Researcher: A tryptophan lies among the leucines and phenylalanine of this helical site, on a MarR family regulator from Actinokineospora.

The target is: MTTQSPVRAHDTTTTPVPTACGTDPDAGVNTAVVAAVVDLQVALRQFDEWYAAARDLHPIDLRAVIVVGCHHRTENRYPTPSLVAARLCLTTSSATSLIARLTATGLLQRVRDDRDRRLVRVELTDTGWALLADHHVRLGGFLPRGGLSGPFAEWLAAVTAGIRGDHRPDTLAPTGPTTGHDDTGPGAGR

The starting two-helix minibinder is: SGKKYSAEQITAMEGVELLTFLLYFQLDRMKAQGVDEDEYNAQRAAAEEAISLATKALMEFLKQ

Here is the predicted structure of the unmutated complex.
Amino acid sequence: MTTQSPVRAHDTTTTPVPTACGTDPDAGVNTAVVAAVVDLQVALRQFDEWYAAARDLHPIDLRAVIVVGCHHRTENRYPTPSLVAARLCLTTSSATSLIARLTATGLLQRVRDDRDRRLVRVELTDTGWALLADHHVRLGGFLPRGGLSGPFAEWLAAVTAGIRGDHRPDTLAPTGPTTGHDDTGPGAGR
Amino acid sequence: SGKKYSAEQITAMEGVELLTFLLYFQLDRMKAQGVDEDEYNAQRAAAEEAISLATKALMEFLKQ
Repeated sequence: MTTQSPVRAHDTTTTPVPTACGTDPDAGVNTAVVAAVVDLQVALRQFDEWYAAARDLHPIDLRAVIVVGCHHRTENRYPTPSLVAARLCLTTSSATSLIARLTATGLLQRVRDDRDRRLVRVELTDTGWALLADHHVRLGGFLPRGGLSGPFAEWLAAVTAGIRGDHRPDTLAPTGPTTGHDDTGPGAGR
Repeated sequence: SGKKYSAEQITAMEGVELLTFLLYFQLDRMKAQGVDEDEYNAQRAAAEEAISLATKALMEFLKQ
């Protein structure tokens, strides 16, 4: 990449050229993109934990609803349990338990595939779609209105900053101030 | 490979998945809002290019 418009004459620099390991001409950009993506993931994980706690959901239950709904929107069909497990990084037994729990609570349902009856698909119920729609409204507040424009890393940073600054769910908490903060999951009493 | 990924590598994999979700979510919003077809197609192309870039960057990171 030539960041300088004026072509520079001869490199009289004595600085050694960094090793071109990996043969990818965009190695520096790739490193920055990974770092920005990791930072985004951390910020979104915290938001989803707050969102889930405000609705008396486990964070992984919320993630499953998101995965199922988004797969349907992008692939025009619902995922199999196997795909849900893969997308959530769960073992098969954990995904089976999760899907059973969400089916029992009315967010998901299982149906046989019309074209291959050996396949079971996981669908959102109307309640599951309503949850996803509400989550989407809040998430939309973090996204730049003009869509993806300009340098990708700047777009990522803007989304991450929005997540950190724009979601302050104190008004959504079910209890008073000092609920035990540590843990991990349960945000109990929120 | 058949080896375990580091915690940072797992986080990056999850991050690319979330990024993919966010970009398609934004496209879905634009479609629902009735954005002009040419603008929608341009944004879809940009999102797919961004996902490709992030996936390529992830694959290089997973080799480390």

What are the mutations judged on?

Modeller: Target and binder are modelled together, so every structure and binding outcome is a prediction rather than a measurement. Numbered residues, like that tryptophan, W155, are the target's unless called the binder's.

Researcher: What about E to K at position 14 with Q to N at position 43?

Modeller: The glutamate hydrogen-bonds to Q41 and pairs with R45, while the glutamine bonds to the backbone of L148. Predicted affinity is far lower, with no reliable placement of the binder. Lysine may be repelled by R45, though either mutation could be responsible.

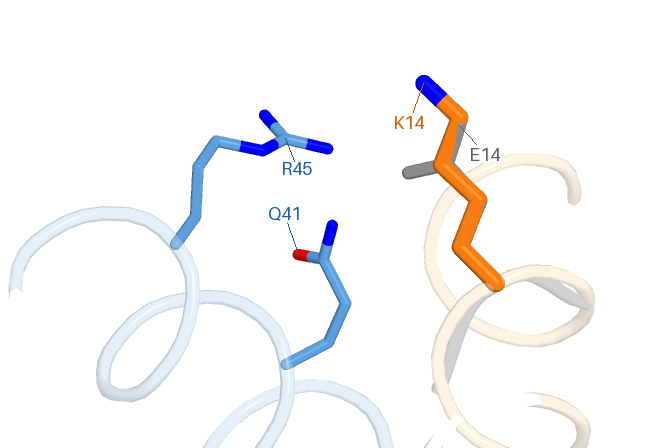
E to K at position 14, overlaid on the earlier pose near Q41 and R45, with the old side chain gray, the new one orange and target residues blue. Dashes in these pictures mark polar contacts in a single prediction; the text goes by what most predictions agree on, which may be fewer bonds.

Researcher: And L to R at position 18?

Modeller: That leucine, on the first helix, rests against L44. The modelled interface improves greatly, making this the working design. Arginine keeps L44, reaches I66 and forms a salt bridge with D48. Its long stem probably supplies packing while its tip meets the acid.

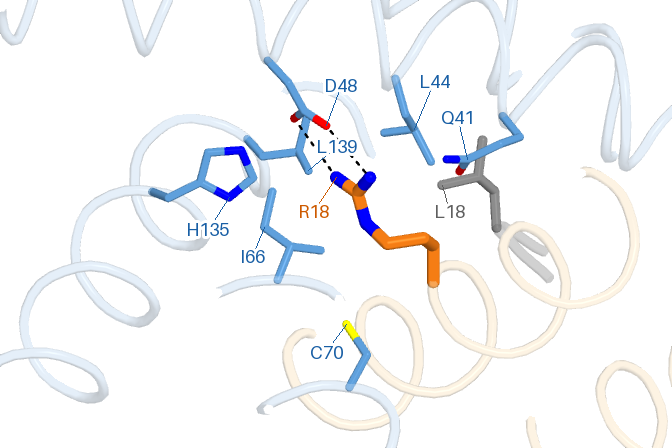
L to R at position 18, with L44, D48 and I66.

Researcher: How does R to W at position 18 compare?

Modeller: The arginine spans L44, I66 and D48. Predicted affinity is about unchanged, and arginine stays. The binder shifts, and tryptophan lies against L44, H135 and L139. Broad packing apparently can substitute for the salt bridge.

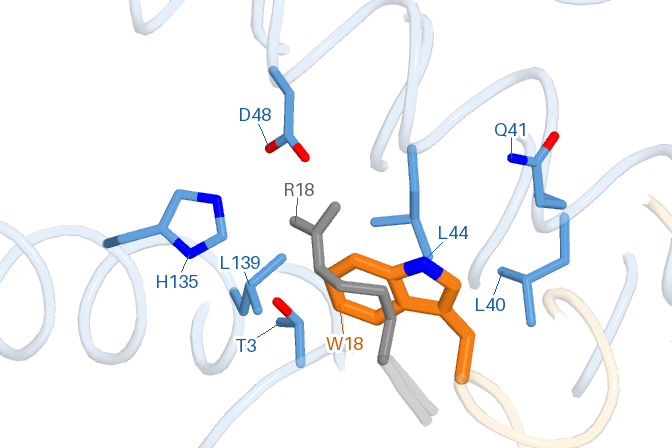
R to W at position 18, with L44, D48, H135 and L139.

Researcher: What does L to R at position 19 do?

Modeller: The leucine nestles among L40, W155 and L156. The mutation is predicted to be very harmful, and no dependable complex emerges. It likely buries a charge in a greasy pocket with no partner.

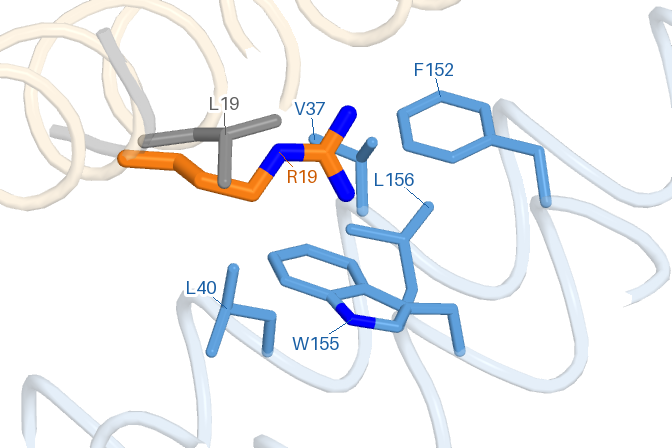
L to R at position 19, overlaid on the earlier pose near L40, W155 and L156.

Researcher: And T to L at position 20?

Modeller: The threonine only grazes T74. The swap is predicted to be harmless, but no gain, and is not kept. Leucine finds no lasting contact, suggesting a peripheral position.

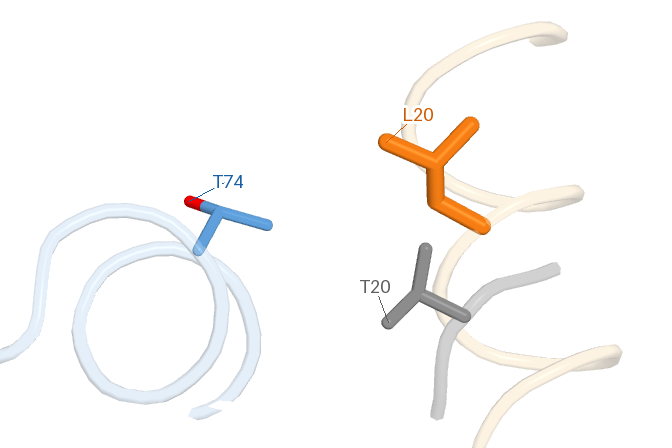
T to L at position 20, with T74.

Researcher: What of R to A at position 29 with A to R at position 54?

Modeller: The arginine brushes G140 and G141, and the alanine, on the second helix, sits against F152. The variant underperforms badly in silico, leaving the binding mode uncertain. Arginine may crowd F152, but the mutations are not separated.

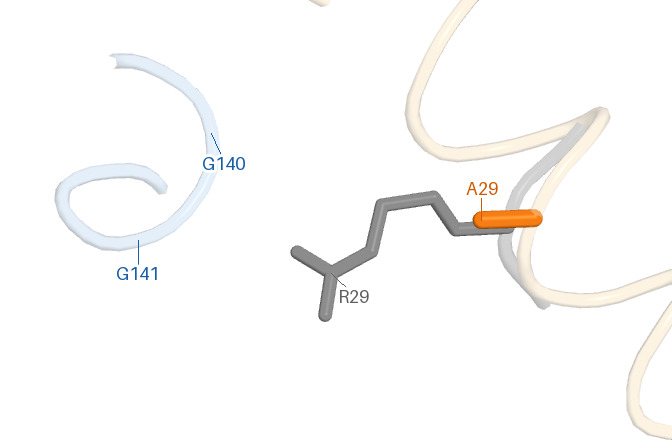
R to A at position 29, overlaid on the earlier pose near G140 and G141.

Researcher: Suppose I to L at position 10 comes with R to I at position 18?

Modeller: The isoleucine has no consistent partner, and the arginine holds L44, I66 and D48. Predicted affinity is lower, so neither is kept. The new leucine touches C89, while isoleucine at 18 retains L44 and I66 but loses D48. It plausibly lacks both arginine's charge and tryptophan's breadth, though position 10 may contribute.

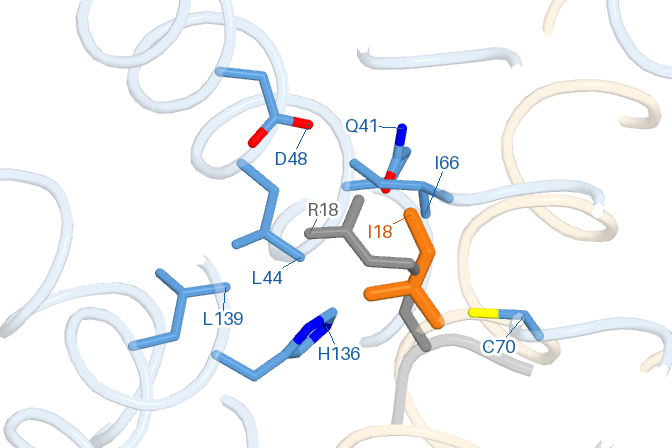
R to I at position 18, with L44, D48 and I66.

Researcher: How about L to I at position 22 with Q to L at position 26?

Modeller: The leucine contacts L44, H136 and L139, and the glutamine lies against L143. The pair is predicted to stabilize the complex and joins the working design. Isoleucine meets L44 and L143, and leucine at 26 meets L143 and W155. Extra nonpolar packing may explain the gain.

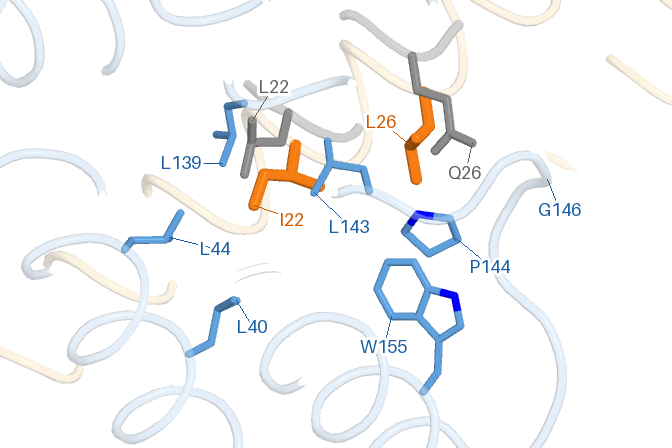
L to I at position 22 and Q to L at position 26, with L44, L143 and W155.

Researcher: What happens with F to N at position 21, A to D at position 47 and L to Y at position 53?

Modeller: The phenylalanine touches C70, R73 and H136, the alanine skims L148, and the leucine contacts V33 and F152. This variant outperforms the working design in silico, and all three carry forward. The binder shifts, with asparagine keeping C70, aspartate holding no steady contact, and tyrosine lying against L148 and F152. Aromatic packing could help, but no mutation earns the credit alone.

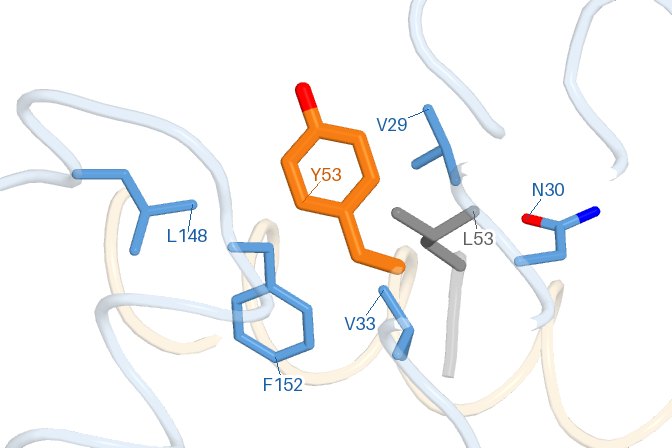
L to Y at position 53, with V33, L148 and F152.

Researcher: And A to N at position 12, A to R at position 57 and L to G at position 58?

Modeller: Position 12 lightly touches V34, V37 and V38, position 57 sits against N30 and V33, and position 58 grazes V34. The modelled interface deteriorates sharply, with no trustworthy arrangement. Larger polar residues may suit these valines poorly, and glycine may weaken the helix.

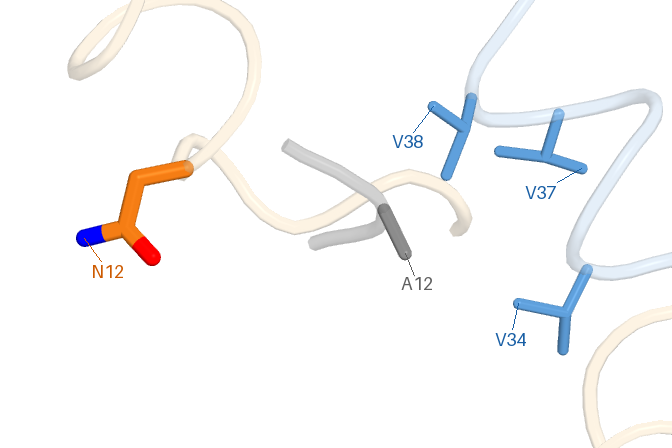
A to N at position 12, overlaid on the earlier pose near V34, V37 and V38.

Researcher: What about E to L at position 8 with I to L at position 22?

Modeller: The glutamate just reaches V38, and the isoleucine now contacts L44, H136 and L139. Predicted affinity holds roughly level, so the working design stands. Leucine at 8 settles against V38, and leucine at 22 against H136, L139 and L143. Position 22 seems to accept either isomer.

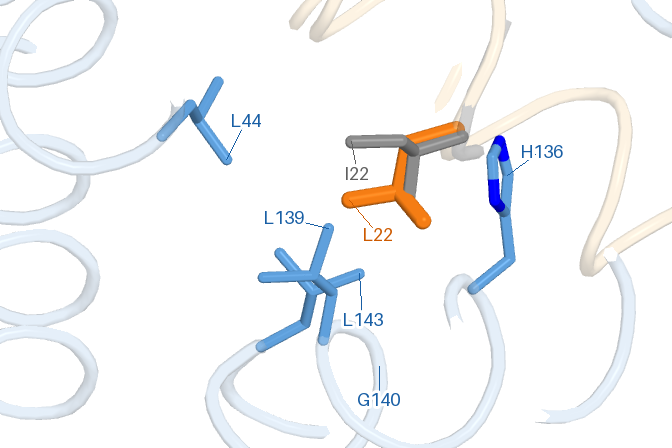
I to L at position 22, with L44, H136, L139 and L143.

Researcher: Consider I to V at position 22, D to S at position 28 and I to F at position 51.

Modeller: Position 22 sits among L44, H136 and L139, the aspartate pairs with R73, and position 51 has no regular contact. Together they are predicted to destabilize the complex severely, leaving no credible pose. Valine may underfill the pocket and serine cannot replace the charge, but the blame is unresolved.

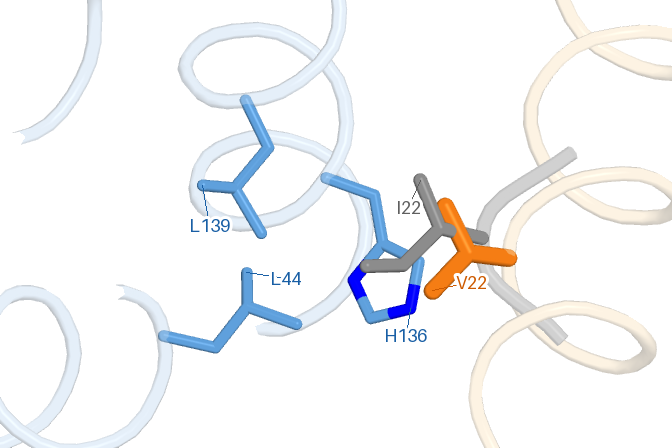
I to V at position 22, overlaid on the earlier pose near L44, H136 and L139.

Researcher: And L to R at position 26?

Modeller: That leucine now lies against H136 and V137. The mutation is predicted to be neutral, and leucine stays. Arginine hydrogen-bonds to the backbone of L143 and P144 but approaches the like-charged R145, so gains and costs may cancel.

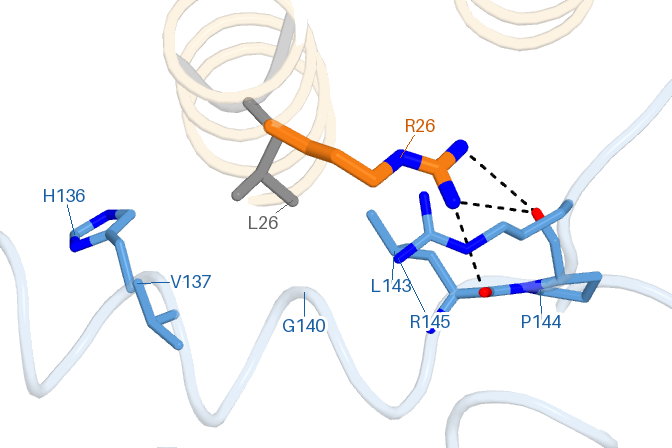
L to R at position 26, with H136, V137, L143, P144 and R145.

Researcher: What of R to H at position 18, Y to E at position 24 and E to K at position 48?

Modeller: The arginine engages L44 and D48, the tyrosine leans on R73, and the glutamate has no stable partner. Predicted affinity is much lower, and the binder's placement is unreliable. Histidine, shorter and mostly uncharged, may miss D48 without matching tryptophan's packing, though the other mutations could matter too.

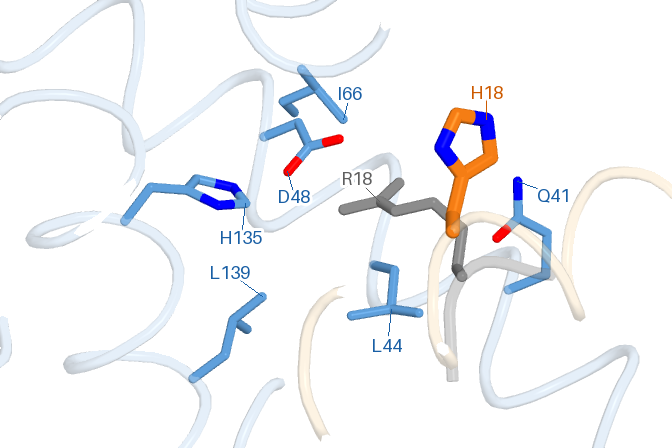
R to H at position 18, overlaid on the earlier pose near L44 and D48.

Researcher: How about E to H at position 14, E to R at position 17 and S to A at position 52?

Modeller: Position 14 engages Q41 and R45, position 17 pairs with R87, and the serine makes no lasting contact. The combination is predicted to be very harmful, yielding no convincing complex. Losing both acids and putting arginine beside R87 is a likely cause.

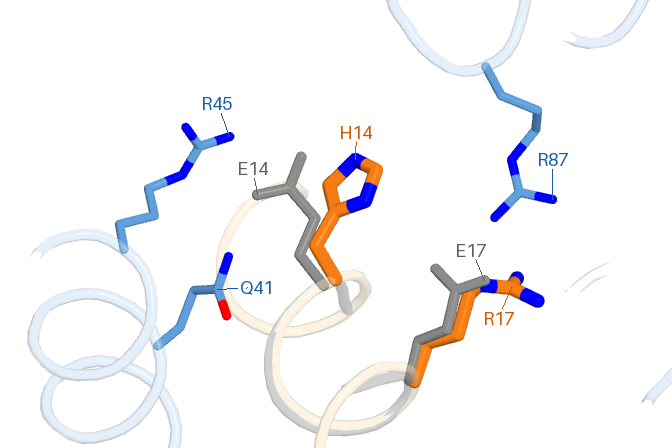
E to H at position 14 and E to R at position 17, overlaid on the earlier pose near Q41, R45 and R87.

Researcher: And R to K at position 18 with K to A at position 56?

Modeller: The arginine meets L44 and D48, and the lysine brushes D26. The variant underperforms heavily in silico, with no well-defined pose. Lysine at 18 keeps the charge but may lack arginine's reach and flat tip. The loss near D26 could also count.

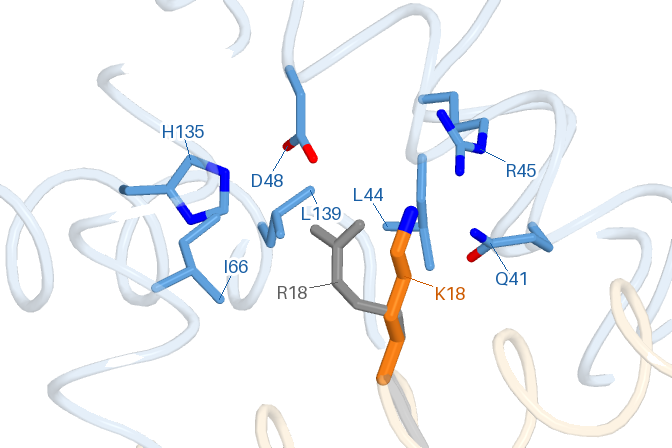
R to K at position 18, overlaid on the earlier pose near L44 and D48.

Researcher: Which design comes out best?

Modeller: The one carrying the binder's R18, N21, I22, L26, D47 and Y53. Its predicted affinity is far higher than the start's, and its interface is modelled with confidence.

Its sequence is: SGKKYSAEQITAMEGVERLTNILYFLLDRMKAQGVDEDEYNAQRAADEEAISYATKALMEFLKQ

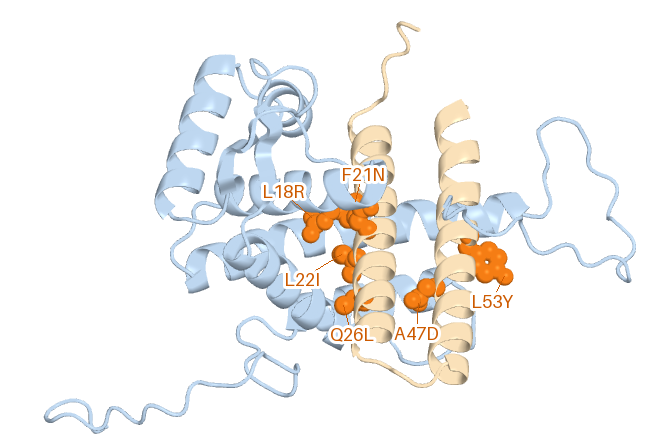
The final complex, with the target pale blue, the binder pale orange and side chains that differ from the start as orange spheres.

Researcher: What does this target want from a binder?

Modeller: The predictions favor a nonpolar core with matched charges around it. Binder position 18 does best with arginine, which covers L44 and reaches D48, or with a broad tryptophan. Position 19 suits leucine against W155, and position 22 isoleucine or leucine near L139, while position 26 tolerates leucine or arginine. Acids at binder positions 14, 17 and 28 pair with R45, R87 and R73. On the second helix, tyrosine at 53 covers L148 and F152, with alanines at 54 and 57 fitting against F152 and V33.

The clearest thing to avoid is arginine at position 19. On the weaker evidence of combined mutations, the predictions also disfavor removing those acids, adding bulk at 54 or 57, shrinking position 22, and placing isoleucine, histidine or lysine at 18.